The target is a phosphopantetheine-binding protein from Actinomycetes.

Target sequence: MDGLPLTSSGKLDRNALPAPEQSTTATGRGPRDHTEEVLCRLFAELLGVDEVGIDVDFFEHGGHSLLATRLIGRIRKELKVDVKVTMVFRSPTVAQLAAQIEKLSTSSRPQLRPMNV

Starting binder sequence: MTEKEKLEFVRKNARKGYDYNKKNGVKLAFSEETYDKAANGDKKIIQELKDRVEKYSGLSVEELKGKPKAFYSLLALLQ

All structures and binding effects described here are computed, and none has been measured.

## Trial 1: positions 56 and 73

In the binder, Tyr56 of helix 3 rests against target Thr86, and Ser73 of helix 4 sits against target Phe59, His64 and Phe89. What happens on changing tyrosine 56 to valine and serine 73 to alanine?

The pair is predicted to boost binding, and this design becomes the parent, the basis for further substitutions. Val56 only grazes Thr86, while Ala73 keeps the serine's neighbors. A methyl group may suit those aromatic rings better than a hydroxyl, though neither substitution is tested alone.

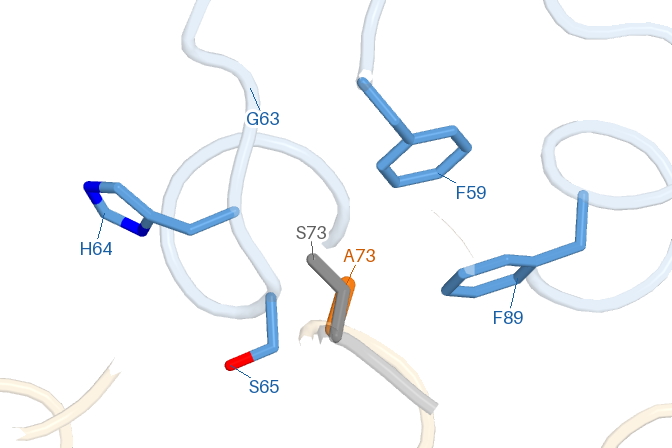
Serine 73 (gray) to alanine (orange), with target Phe59, His64 and Phe89 in blue. Here and below, any dashes link polar atoms that lie close in one sampled model; a bond that most other predictions lack is treated as absent in the text.

## Trial 2: positions 73 and 74

Ala73 faces the target's aromatic cluster, and neighboring Leu74 touches target Phe89. How does the binder fare with alanine 73 to tyrosine and leucine 74 to histidine?

Predicted affinity is far lower, and the parent stays. No reliable bound arrangement emerges. Tyrosine may be too bulky here, or histidine too polar a replacement for leucine.

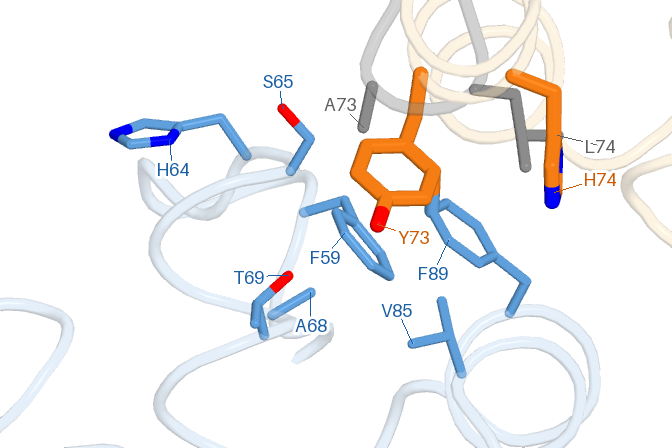
Alanine 73 to tyrosine and leucine 74 to histidine, with target Phe59, His64 and Phe89.

## Trial 3: position 20

In the parent, Tyr20 of helix 1 lightly brushes target Phe59, Gly62, Gly63 and His64. What does changing tyrosine 20 to phenylalanine do?

It is predicted to diminish binding and is dropped. Phe20 settles against His64 but lacks the hydroxyl, which in the starting design hydrogen-bonds to the backbone of target Gly63. That polar group may still matter, although the parent shows no such bond.

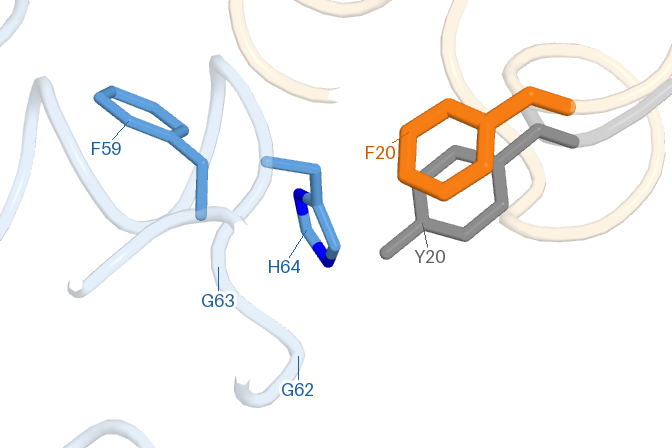
Tyrosine 20 to phenylalanine, with target Phe59, Gly62, Gly63 and His64.

## Trial 4: positions 26 and 57

The binder's loop residue Val26 lies against target His64 and Leu66, while Ser57 of helix 3 skims target Thr86. What follows from valine 26 to methionine with serine 57 to threonine?

The combination is computed to be strongly unfavorable and is discarded. Met26 keeps the same partners, and Thr57 meets Thr86 more fully, so the contacts do not explain the loss.

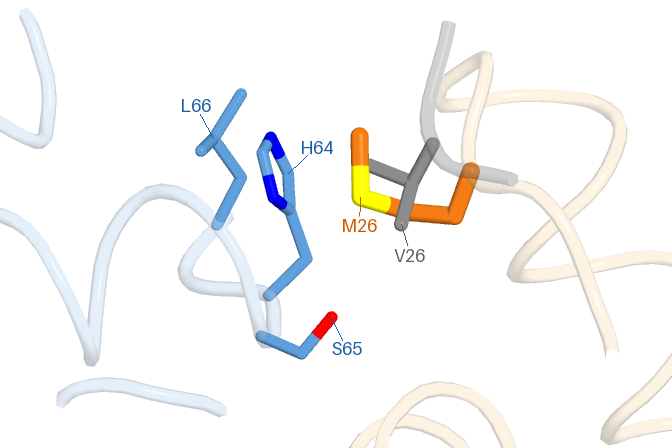
Valine 26 to methionine, with target His64, Ser65 and Leu66.

## Trial 5: positions 24 and 69

Asn24 of binder helix 1 touches target His64. Lys69 of helix 4 lies along target Phe59 and Glu60, its backbone hydrogen-bonded to Glu60. What about asparagine 24 to glutamine and lysine 69 to asparagine?

Predicted affinity is lower, so neither is kept. Gln24 adds a hydrogen bond to His64, Asn69 adds one to the Phe59 backbone, and binder Ala70 reaches target Phe89. The lysine's packing disappears, however, which may outweigh these gains.

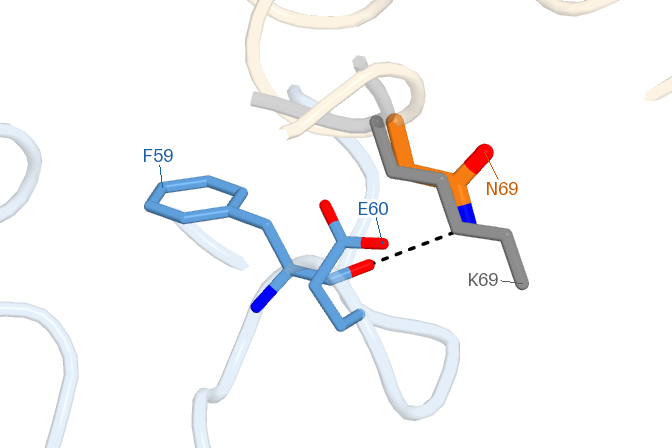
Lysine 69 to asparagine, with target Phe59 and Glu60.

## Trial 6: position 67

Lys67, in a binder loop, makes only glancing contact with target Glu60 and Pro92. How does lysine 67 to tyrosine turn out?

It is predicted to be very harmful, and the parent stands. The variant cannot be placed on the target with confidence. Losing a positive charge near Glu60 is one possible cause, and fitting in a rigid ring is another.

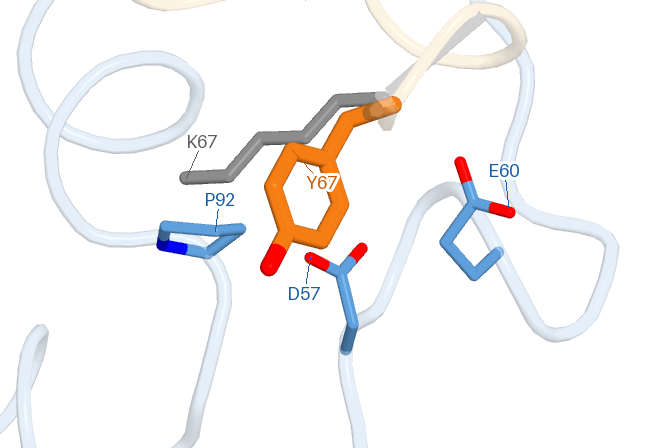
Lysine 67 to tyrosine, overlaid on the parent's pose, with target Asp57, Glu60 and Pro92.

## Trial 7: positions 20 and 74

Binder Tyr20 grazes the target around His64, and Leu74 leans on target Phe89. What if tyrosine 20 to phenylalanine is combined with leucine 74 to isoleucine?

The pair is predicted to diminish binding greatly and is set aside. Phe20 meets His64, Ile74 retains Phe89, and binder Ala73 gains contact with target Ser65. The loss exceeds that with Phe20 alone, suggesting that isoleucine adds a cost, perhaps because branching near the backbone fits this helix poorly.

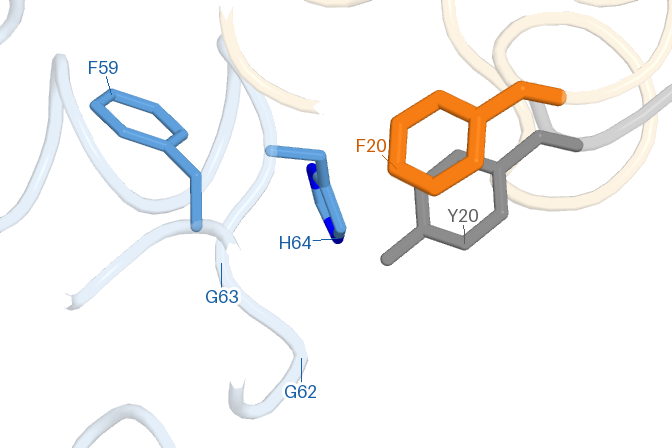
Tyrosine 20 to phenylalanine, beside target Phe59, Gly62, Gly63 and His64.

## Trial 8: positions 20 and 76

Binder Tyr20 brushes the target's His64 loop, and Ala76 of helix 4 just reaches target Ser65. What is the effect of tyrosine 20 to glutamine with alanine 76 to threonine?

Predicted affinity is much lower, leaving the parent in place. Thr76 hydrogen-bonds to Ser65, but Gln20 has no lasting contact with the target. Loss of the tyrosine may contribute, though the threonine could share the blame.

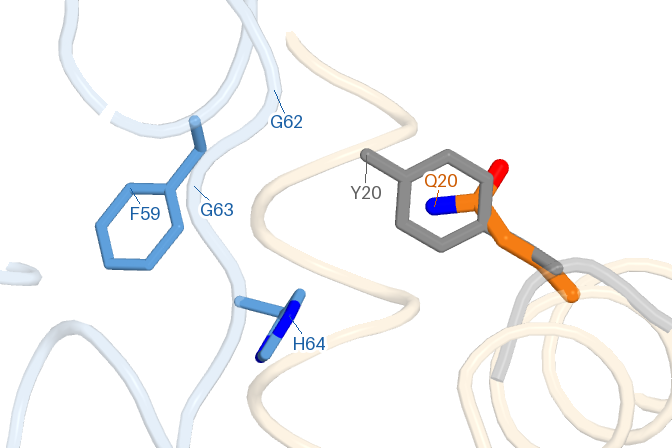
Tyrosine 20 to glutamine, with target Phe59, Gly62, Gly63 and His64.

## Trial 9: positions 57 and 73

Binder Ser57 skims target Thr86, while Ala73 nestles among target Phe59, His64 and Phe89. What comes of serine 57 to threonine and alanine 73 to glutamine?

Together they are computed to be highly unfavorable, and both are dropped. There is no dependable model of the complex. Glutamine may crowd the aromatic cluster, but Thr57 also accompanies the loss in trial 4.

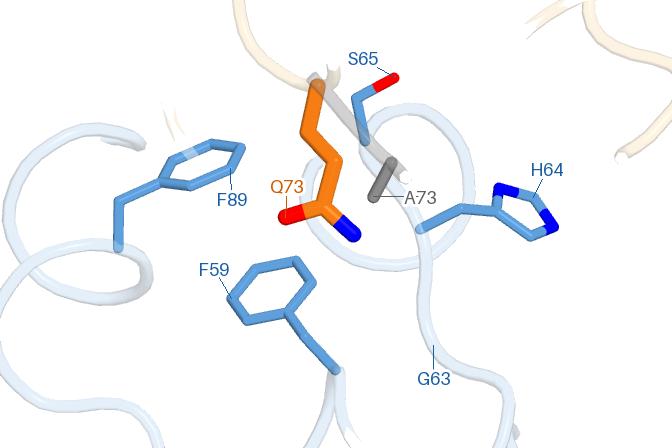
Alanine 73 to glutamine, with target Phe59, His64 and Phe89.

## Trial 10: positions 9 and 74

Phe9 of binder helix 1 has no persistent target contact, whereas Leu74 touches target Phe89. How do phenylalanine 9 to tyrosine and leucine 74 to alanine affect the design?

Predicted affinity is higher, and both enter the parent. Tyr9 stays off the interface, and Ala74 still touches Phe89. Binder Ser57 and Ala70 now meet that ring too, and Lys69 gains a hydrogen bond to the backbone of target Glu60. A smaller residue at 74 may let the surfaces settle closer, although its effect is not separated from that of Tyr9.

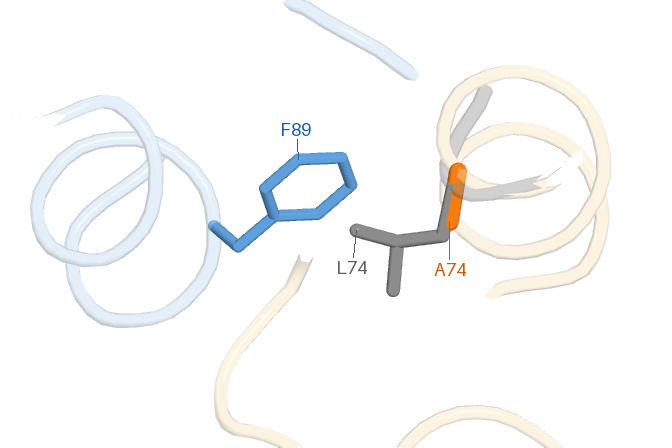
Leucine 74 to alanine, with target Phe89.

## Trial 11: position 64

The binder's Leu64 lies in a loop and makes no consistent contact with the target. What does leucine 64 to phenylalanine do?

This substitution is predicted to be helpful and is carried forward. Binder Phe64 reaches target Phe89, probably enclosing it more fully in nonpolar surface through ring-against-ring packing.

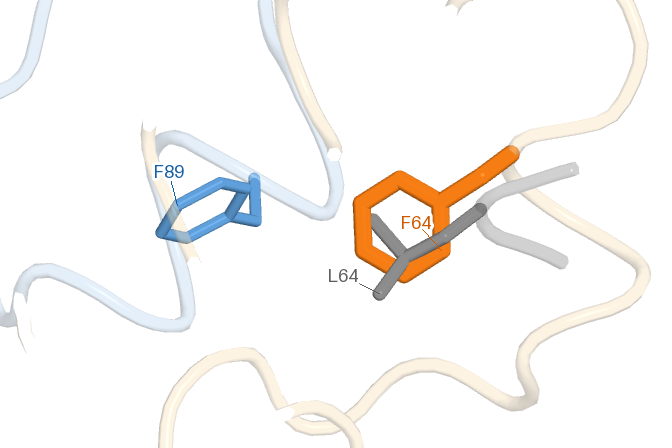
Leucine 64 to phenylalanine, with target Phe89.

## Trial 12: positions 58 and 73

The backbone of binder loop residue Gly58 hydrogen-bonds to target Arg90, and Ala73 adjoins target Phe59, His64 and Phe89. What results from glycine 58 to glutamate and alanine 73 to glutamine?

The pair is predicted to diminish binding sharply and is rejected. Although glutamate could in principle attract Arg90, no convincing complex appears. The loop may need glycine's flexibility, or Gln73 may be too large.

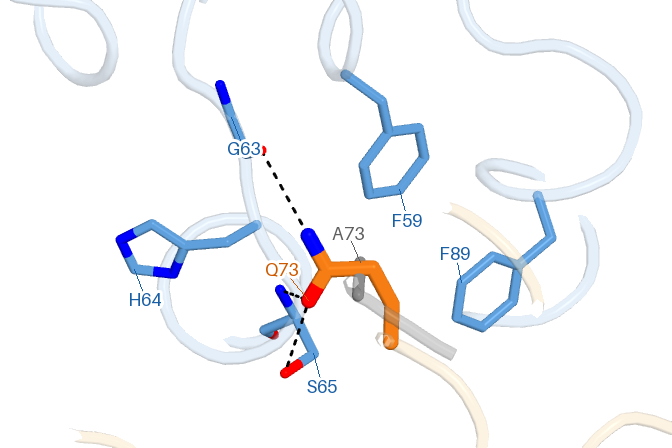
Alanine 73 to glutamine, beside target Phe59, His64 and Phe89.

## Trial 13: positions 63 and 64

In the same binder loop, Glu63 has no stable target partner, while Phe64 rests on target Phe89. What about glutamate 63 to isoleucine with phenylalanine 64 to tyrosine?

This is computed to be very unfavorable, so the parent remains. How the variant would sit is uncertain. The added hydroxyl may be poorly accommodated near Phe89, or isoleucine may reshape the loop.

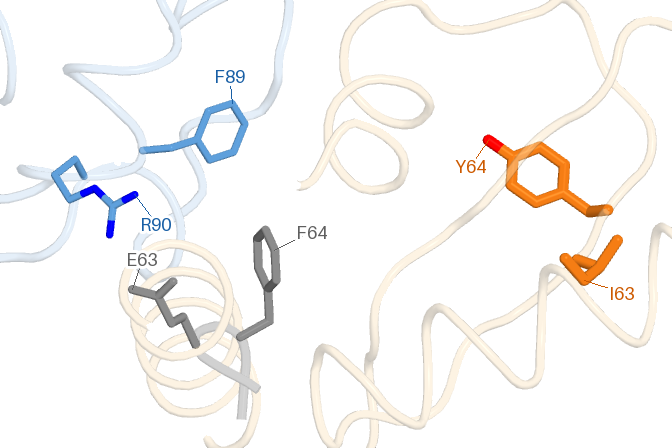
Glutamate 63 to isoleucine and phenylalanine 64 to tyrosine, overlaid on the parent's pose, with target Phe89 and Arg90.

## Trial 14: positions 58 and 73

Binder Gly58 holds target Arg90 through its backbone, and Ala73 contacts the target's aromatic cluster. How do glycine 58 to glutamine and alanine 73 to arginine fare?

Predicted affinity is far lower, and neither is retained. No trustworthy binding geometry is found. A long, charged arginine plausibly cannot fit where alanine does, though replacing the glycine may also hurt.

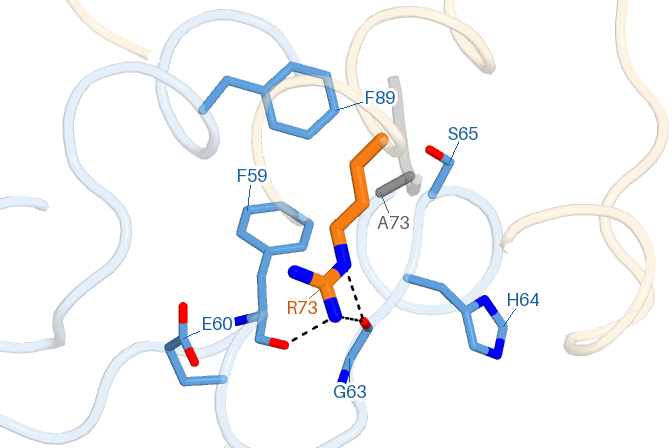
Alanine 73 to arginine, with target Phe59, Glu60, His64 and Phe89.

## Trial 15: position 77

Leu77 of binder helix 4 lies against target Ser65 and Phe89. What happens with leucine 77 to tyrosine?

The substitution is predicted to be harmless but brings no clear gain, so leucine stays. Tyr77 keeps both partners, reaches target Val85, and hydrogen-bonds to the target's Thr69 side chain and the backbones of Ser65 and Thr69. The cost of stripping water from these polar groups may cancel the benefit.

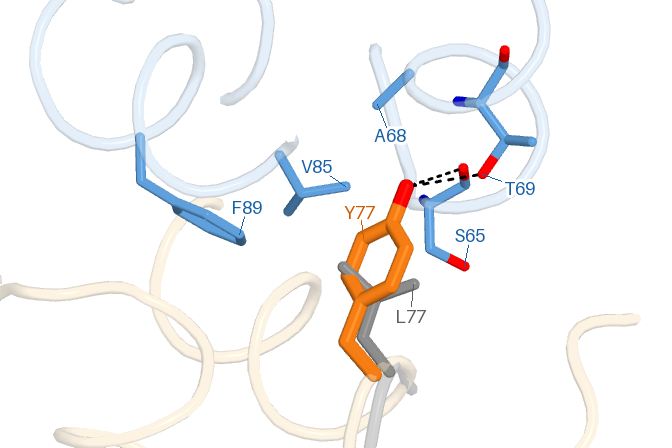
Leucine 77 to tyrosine, with target Ser65, Thr69, Val85 and Phe89.

## Trial 16: positions 19 and 45

Neither Asp19 of binder helix 1 nor Ile45 of helix 3 maintains contact with the target. What is the effect of aspartate 19 to glutamate and isoleucine 45 to threonine?

Predicted affinity is essentially unchanged, and the parent is kept. Both new residues also stay off the interface, which likely explains the result.

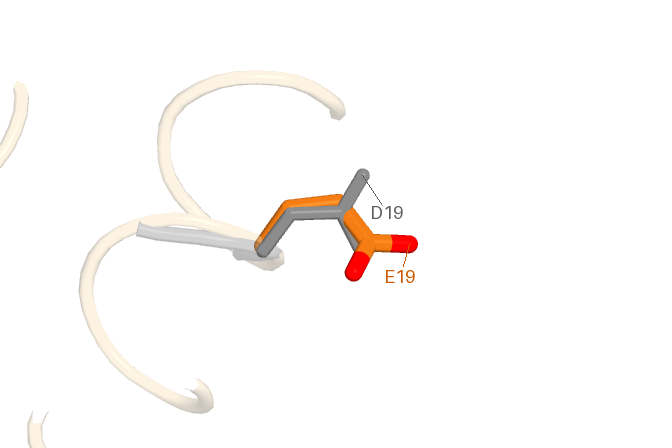
Aspartate 19 to glutamate, with no target residue near enough to show.

## Trial 17: positions 59 and 73

The binder's loop residue Leu59 touches target Phe89 and Arg90, and Ala73 meets target Phe59, His64 and Phe89. What follows from leucine 59 to tyrosine and alanine 73 to histidine?

The pair is predicted to be severely harmful and is not adopted. The bound arrangement is unresolved, but either new ring could overcrowd the space around Phe89.

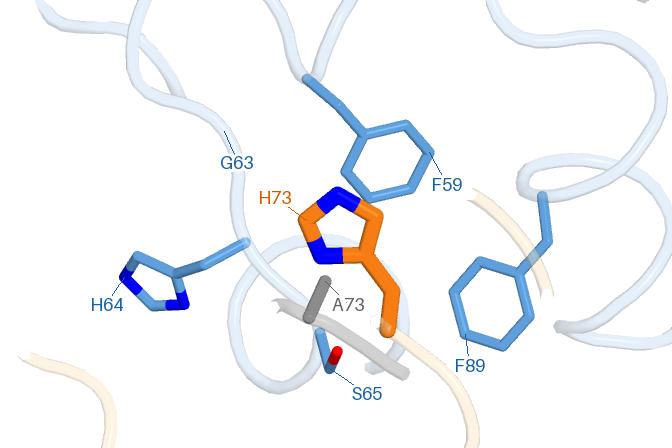
Alanine 73 to histidine, with target Phe59, His64 and Phe89.

## Trial 18: position 69

Binder Lys69 lies against target Glu60 and hydrogen-bonds to it through its own backbone. How does lysine 69 to arginine compare?

It is computed to be about neutral, so lysine remains. Arg69 preserves those interactions and adds a hydrogen bond to the Glu60 backbone. Either long, positive side chain seems to suit this acidic neighbor.

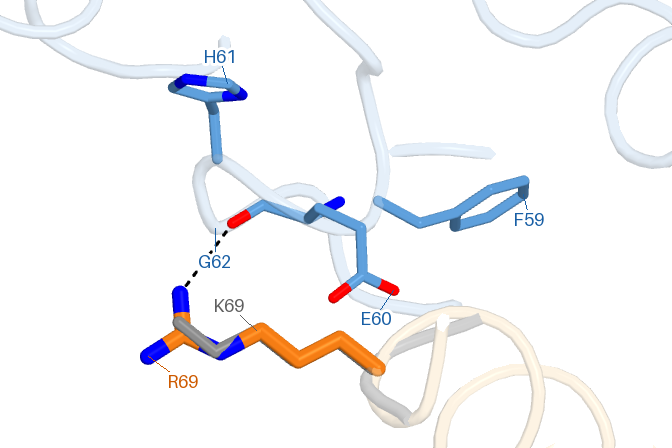
Lysine 69 to arginine, with target Phe59, Glu60, His61 and Gly62.

## What the predictions favor

The best design is the parent from trial 11, with far higher predicted affinity than the starting binder. It carries phenylalanine 9 to tyrosine, tyrosine 56 to valine, leucine 64 to phenylalanine, serine 73 to alanine and leucine 74 to alanine.

Final binder sequence: MTEKEKLEYVRKNARKGYDYNKKNGVKLAFSEETYDKAANGDKKIIQELKDRVEKVSGLSVEEFKGKPKAFYAALALLQ

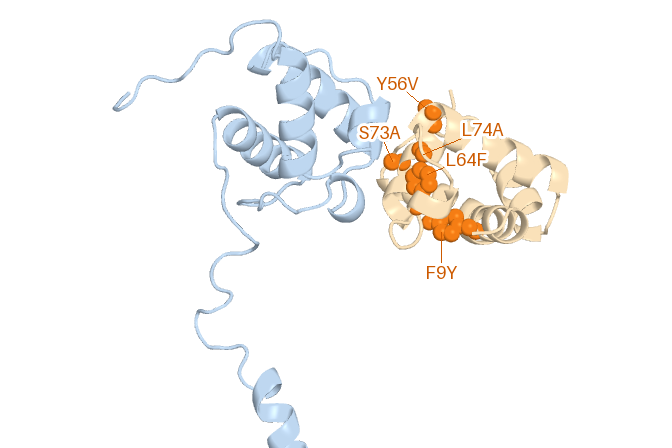
The final complex, with the target pale blue, the binder pale orange and side chains that differ from the start as orange spheres.

The confidently modelled interface centers on target Phe59, His64 and Phe89. The predictions favor small side chains where binder helix 4 meets these rings, as with Ala70, Ala73 and Ala74. Larger nonpolar binder residues, Leu59, Phe64 and Leu77, join Ser57 around target Phe89. Phe64 is the only gain traced to a single substitution, and position 77 also tolerates tyrosine.

At the edges, the predictions favor keeping binder Asn24 and Val26 against target His64, retaining Tyr20, and leaving Gly58 to bond with target Arg90. Near target Glu60 they favor positive side chains: lysine at binder position 67 and lysine or arginine at 69.

The main thing to avoid appears to be bulk at binder position 73. Tyrosine, glutamine, arginine and histidine there all accompany large predicted losses, though always alongside another substitution. Phenylalanine at 20 and tyrosine at 67 are each computed to be unfavorable on their own. Extra hydrogen bonds do not reliably raise predicted affinity, and a close nonpolar fit around the target's rings seems to matter more.